# Nanobody designs against a Chloroflexota DUF503 domain-containing protein

Target sequence: MPIGSALVELEIPASNSLKDKRRVVKSVIARLRHRYNLAVAEVDSLDEWHRATIMLVTVANSSGYAHGLLEKAVDDLASWRLDCVIAAYEIEIW

Starting nanobody, numbered sequentially along the chain: QVQLVESGGGLVQPGRSLRLSCAASGYSFRIAYMAWYRQAPGKQRELVASIELGDITNYADSVKGRFTISRDNGKNTVYLQMNSLKPEDTAVYYCNVVLNRYWGQGTQVTVSS

This is the structural model for those sequences.
């Protein structure tokens, strides 16, 4: 029973406060949850003004589907232009 | 951890070209953001060009139309093609990946008669 995760490092260069960062991160998380059947949370860098680490998780009955869903989600996030930059990411299937 | 190896700097005459390369190696993640910065003596480090996921590029106004950033994802390498070089482009050029996270050692570019 494959579980897929994507760990995504975001930079928010225009942020001037923790509140600004969290507003952008909340927007990212909300859009991902709305568009996809994903569990999404900020999991690291919680007190940083310009950086957030989010994790996306899905469960599927095939590894290819789980991986493809996560790749699509990362690509869509990049295309949405939500005042953040994807700096790096890693997808794992369990 | 990420290692960055820069090459291509040197001394050239005004109007000439140089091509900078930066090869990144690392484990377990995909680098989505790559960039070139430069720092002239007595000045602050400034962004020259960046390339994001989906090959979205940005350039400093001072280099638009003269410099081109590109990447080869198969080699984890970012390039800076620098055409029509001016003395004002003289600086140490730094490779940056994962937006402000990992930096190369820098390569000197000198544009002078």
């Amino acid at each position: 029973m494959p579980i897929g995760s994507a760990l995504v490092e975001l930079e928010i260069p225009a942020s001037n406060s923790l509140k600004d960062k969290r507003r952008v991160v909340k927007s990212v998380i909300a859009r991902l949850r709305h568009r996809y059947n994903l569990a999404v949370a900020e999991v690291d860098s919680l007190d940083e003004w310009h950086r957030a680490t989010i994790m996306l998780v899905t469960v599927a009955n095939s590894s290819g589907y789980a991986h493809g869903l996560l790749e699509k989600a990362v690509d869509d996030l990049a295309s949405w232009r939500l005042d953040c930059v994807i700096a790096a990411y890693e997808i794992e299937i369990w | 951890q990420v290692q960055l190896v820069e090459s291509g700097g040197g001394l050239v005459q005004p109007g000439r070209s140089l091509r900078l390369s930066c090869a990144a190696s690392g484990y377990s993640f995909r680098i989505a953001y790559m960039a070139w910065y430069r720092q002239a003596p007595g000045k602050q480090r400034e962004l020259v060009a960046s390339i994001e996921l989906g090959d979205i590029t940005n350039y400093a106004d001072s280099v638009k139309g003269r410099f081109t950033i590109s990447r080869d994802n198969g080699k984890n390498t970012v390039y800076l093609q620098m055409n029509s070089l001016k003395p004002e482009d003289t600086a140490v050029y730094y490779c940056n990946v994962v937006l402000n996270r990992y930096w190369g050692q820098g390569t000197q570019v000198t544009v002078s008669s």

All structures and binding effects described here are model predictions, not experimental findings.

## CDR1 and CDR3 along the target's strand

The first design carried A32->F in CDR1. The binder's A32 lay against target I86 and A87 and formed a backbone hydrogen bond with A87. The variant was predicted to fall far short of the starting design, which remained the current lead. It had no reliable pose, probably because a phenyl ring could not fit where the two backbones met.

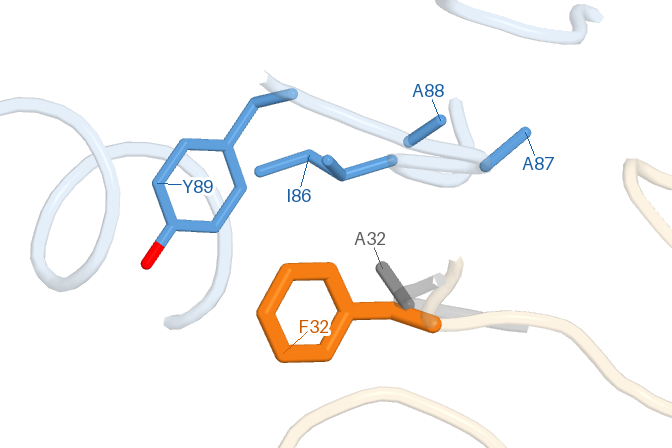
A32->F near target I86, A87, A88 and Y89, with the old side chain in gray, the new one in orange and target residues in blue. Only one of the repeated predictions is pictured each time, with dashes for its possible hydrogen bonds; some don't hold up in repeat predictions, and the text doesn't count them.

F29->I replaced a CDR1 ring that rested on target A88. This variant was predicted to engage the target much less strongly than the current lead. The model could not place it with confidence; the shorter, branched side chain may have suited this strand surface poorly.

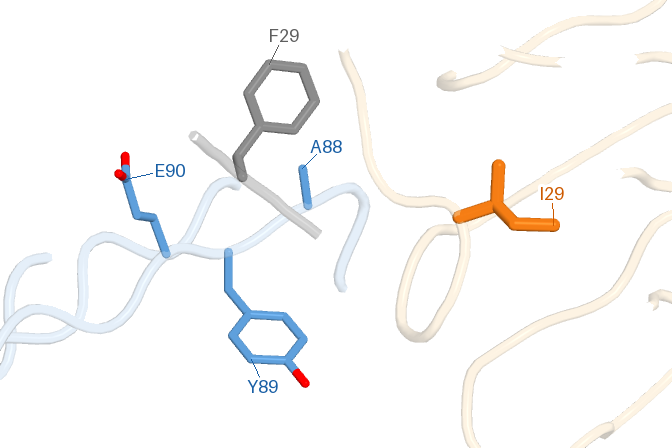
F29->I, overlaid on the earlier design's pose, near target A88, Y89 and E90.

In CDR3, V98->Y enlarged a residue that contacted target A87 and A88. Relative to the current lead, it made the nanobody a poorer predicted binder. No dependable pose emerged, suggesting too little room for a ring over those alanines.

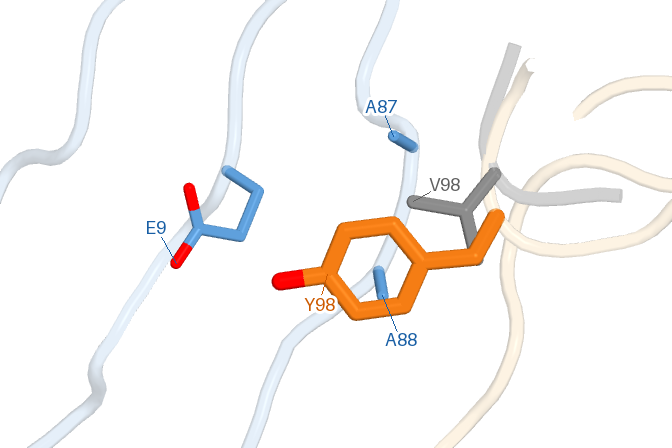
V98->Y near target E9, A87 and A88.

A32->D put a charge on the CDR1 residue that met target I86 and A87. The predicted verdict was sharply reduced binding, again without a settled pose. Burying a carboxylate beside paired backbones is costly, and both substitutions together suggested that this site needed a small, nonpolar residue.

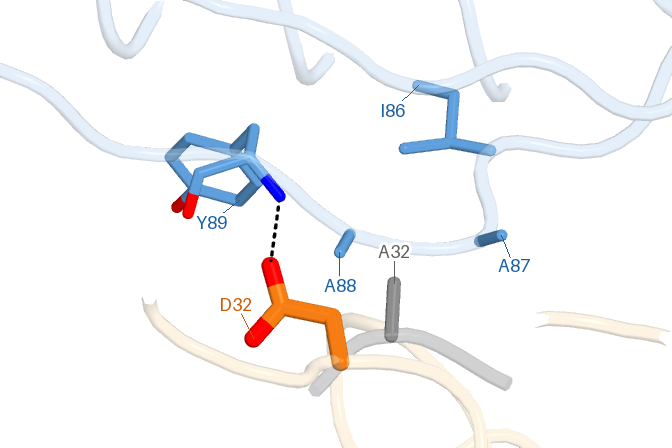
A32->D near target I86, A87, A88 and Y89.

F29->R exchanged the ring on target A88 for a long, positively charged side chain. This design far outperformed the current lead in predicted binding and took its place. R29 lay along target L7, E9 and E90 and formed a salt bridge with E9. Binder Y27 gained a hydrogen bond to target E9 and contact with A88, and binder R101 gained a salt bridge with target E11, while binder Y33, E52 and V98 lost some packing. Arginine probably complemented an acidic patch that neither phenylalanine nor isoleucine could satisfy.

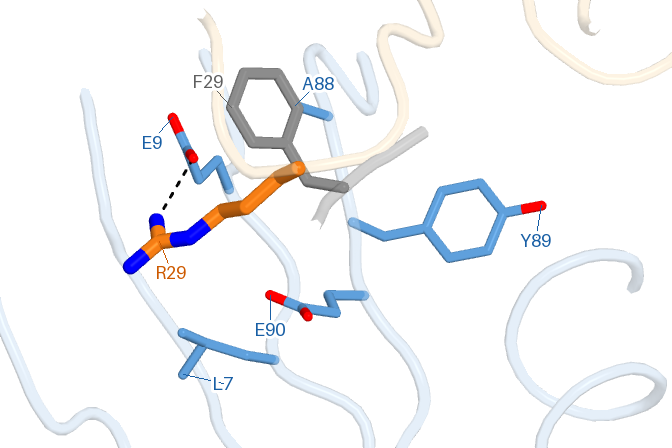
F29->R near target L7, E9, A88, Y89 and E90.

## Contacts across the CDR loops

The next design combined S28->I, E52->K and R101->G. Binder S28 and E52 only grazed target E90 and V85, respectively, whereas binder R101 formed salt bridges with target E9 and E11, close to the like-charged R51. The variant was predicted to bind far less strongly than the current lead. Its pose was uncertain. Losing the salt bridges was a plausible cause, but the mutations could not be judged separately.

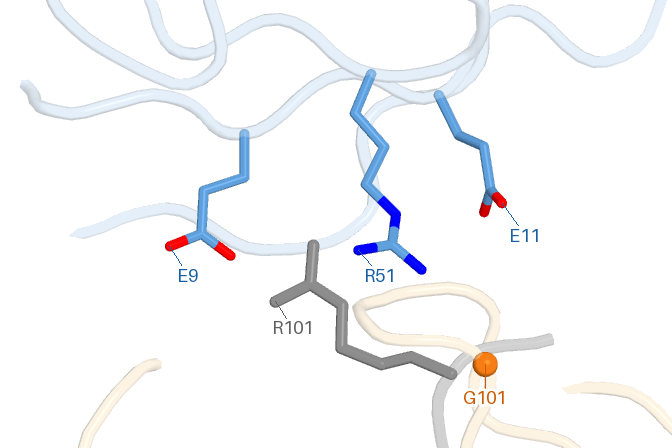
R101->G near target E9, E11 and R51.

R30->F in CDR1 came together with L53->V and G54->L in CDR2. Binder R30 had a salt bridge with target E71, and it packed against target Y89 and hydrogen-bonded to it, including backbone to backbone. Binder L53 touched target A78 and Y89, while G54 had no consistent partner. The combination gave a better predicted binder and became the current lead.

F30 kept the backbone bond and packing with target Y89, which binder A32 now also touched. V53 sat against target A78 and I86, and L54 reached D75 on the target's helix. Added helix coverage may have helped, though this design alone could not assign credit.

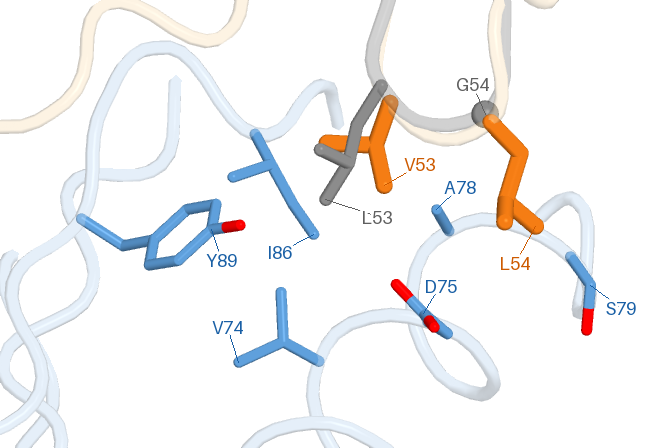
L53->V and G54->L near target V74, D75, A78, S79, I86 and Y89.

R101->V removed the CDR3 charge that paired with target E9 and E11 and lay against R51. The predicted verdict was reduced binding. V101 scarcely reached target R51. Although binder V98 regained contact with target A88, binder Y27 lost its hydrogen bond to target E9, and binder R29 lost packing on target L7 and E9. R101 apparently supported a wider network, worth more than any repulsion from R51.

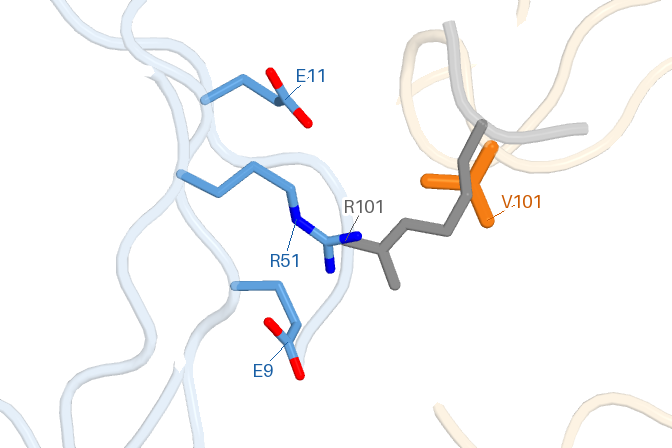
R101->V near target E9, E11 and R51.

F30->R restored the original residue where phenylalanine had packing and a backbone bond with target Y89. This design roughly matched the current lead in predicted binding, and F30 was retained. Arginine kept those contacts and recovered the salt bridge with target E71 and the additional hydrogen bond to Y89. These exposed polar interactions may have done little more than repay the cost of displacing water.

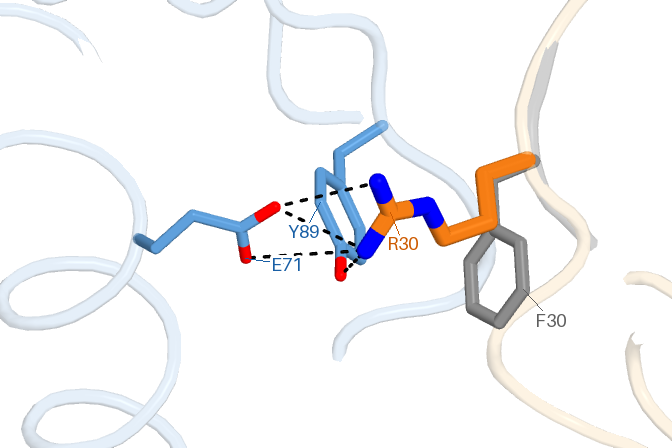
F30->R near target E71 and Y89.

V53->L reversed the CDR2 mutation that lay against target A78 and I86. The variant was predicted to engage the target about as strongly as the current lead, so V53 stayed. L53 added target Y89 to those contacts, and binder L54 and I56 reached target S79 and R81, respectively, but binder A32 lost Y89. Either aliphatic residue seemed adequate. With both reversions neutral, L54 was the likeliest source of the earlier gain, although it was never added alone.

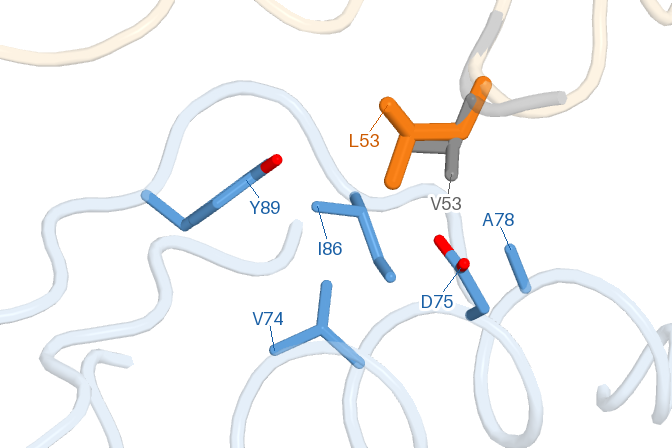
V53->L near target V74, D75, A78, I86 and Y89.

Another design combined S28->Y, I31->N and Y33->M in CDR1. Binder S28 brushed target E90, and I31 lightly touched target A87 and A88. Binder Y33 covered target V85 and A87 and made a backbone hydrogen bond with A87. Together, the mutations made a far poorer predicted binder than the current lead, with no trustworthy pose. Losing the tyrosine ring or altering the loop's shape could have been responsible, but no single mutation could be blamed.

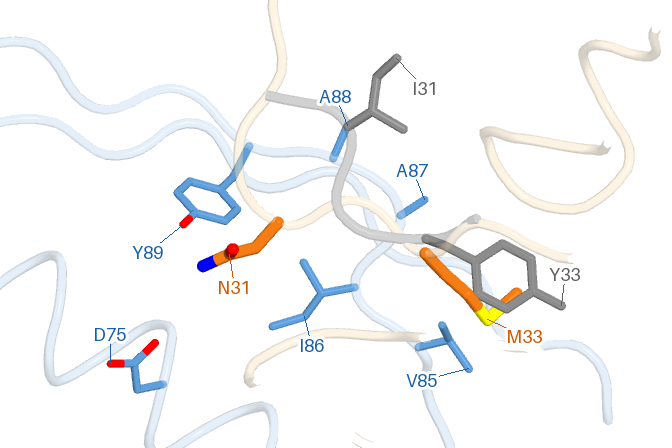
Y33->M and I31->N, overlaid on the earlier design's pose, near target D75, V85, I86, A87, A88 and Y89.

L54->E changed the CDR2 residue resting on target D75. The predicted verdict was weaker binding. E54 still touched D75, but now brought like charges together. That repulsion probably outweighed the new contacts of binder V53 with target D75 and binder I56 with target A78.

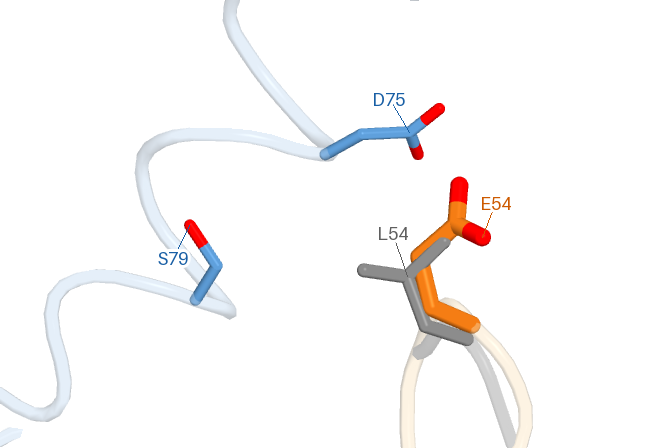
L54->E near target D75 and S79.

## CDR3 and CDR1 around target V85 to Y89

L99->F introduced a ring where the CDR3 leucine touched target E11 and V85. This design outperformed the current lead in predicted binding and replaced it. F99 kept both contacts and extended to P13 in a target loop, while binder A32 lost its packing on target A87. Aromatic rings often sit well against proline, and the broader nonpolar surface probably explained the gain.

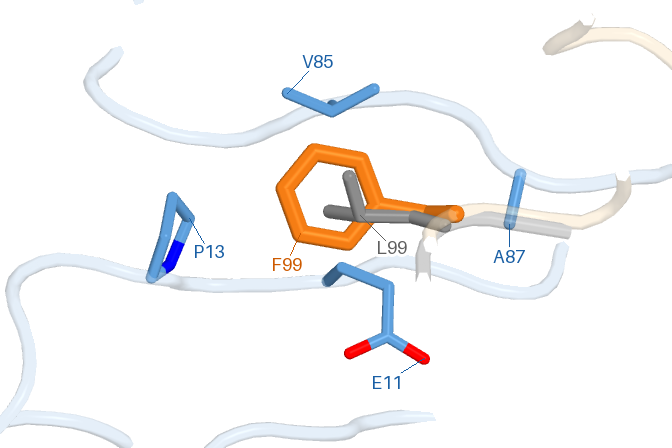
L99->F near target E11, P13, V85 and A87.

V98->I added a carbon to the CDR3 side chain on target A87. The variant was predicted to engage the target less strongly than the current lead. I98 still touched A87, but binder Y27 lost contact with target A88. As with tyrosine, extra bulk seemed unwelcome, here perhaps because it nudged CDR1 aside.

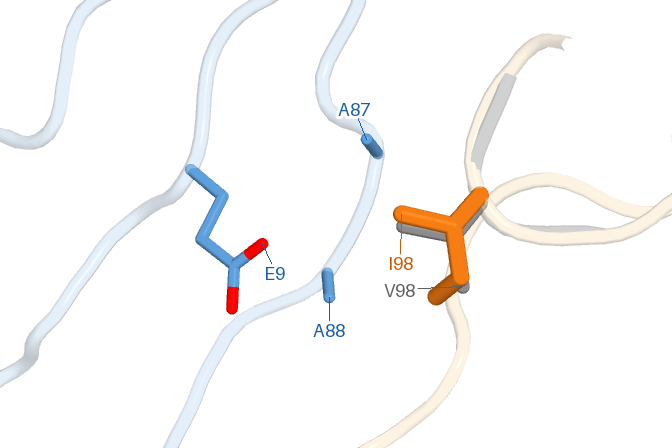
V98->I near target E9, A87 and A88.

F30->E placed an acid at the CDR1 position that packed and backbone-bonded with target Y89. Relative to the current lead, it made a poorer predicted binder. E30 preserved both interactions, so the contacts did not explain the loss. Since phenylalanine and arginine had performed alike, a negative charge near target E71 was one possible cause.

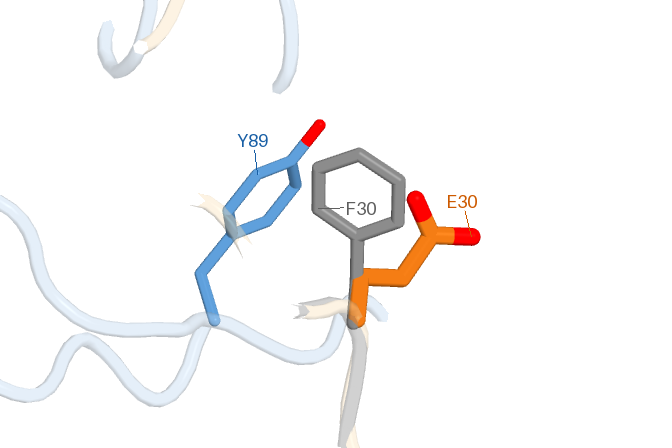
F30->E beside target Y89.

F99->R replaced the CDR3 ring spanning target E11, P13 and V85. The predicted verdict was greatly reduced binding. R99 touched the same residues without forming a salt bridge to E11. Binder R101 lost its own bridge to target E11, although binder A32 regained packing on target A87. The new charge probably suited the proline and valine poorly, and may have disturbed the nearby arginine.

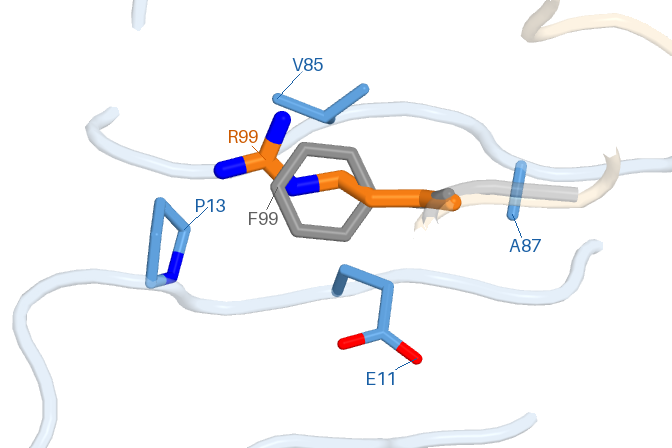
F99->R near target E11, P13, V85 and A87.

## What this target wants from a binder

The best design carried F29->R, R30->F, L53->V, G54->L and L99->F. It was predicted to bind far better than the starting nanobody, with a confidently modelled interface.

Its sequence was: QVQLVESGGGLVQPGRSLRLSCAASGYSRFIAYMAWYRQAPGKQRELVASIEVLDITNYADSVKGRFTISRDNGKNTVYLQMNSLKPEDTAVYYCNVVFNRYWGQGTQVTVSS

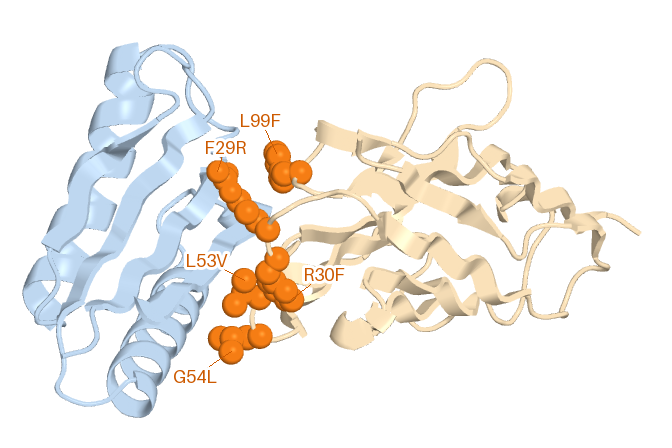
The whole final complex, with the target in pale blue, the binder in pale orange and side chains that differ from the start as orange spheres.

The predictions favored a CDR1 paired backbone to backbone with the target's strand, through binder F30 at target Y89 and binder A32 and Y33 at target A87. Binder positions 32 and 98 did best with small nonpolar side chains, alanine and valine, while position 30 accepted phenylalanine or arginine.

They also favored arginines at binder positions 29 and 101, facing the acidic patch at target E9 and E11, with binder Y27 hydrogen-bonding to E9. Nonpolar residues suited the flanks: an aromatic ring at binder position 99 over target P13 and V85, valine or leucine at 53 against target A78 and I86, and leucine at 54 on the target's helix.

The predictions argued against extra bulk at binder positions 32 and 98, acids at 30, 32 and 54, isoleucine at 29, and removing R101. Positive charge was favored where it could form salt bridges with the target's E9 and E11, but not at binder position 99, where the surface was largely nonpolar.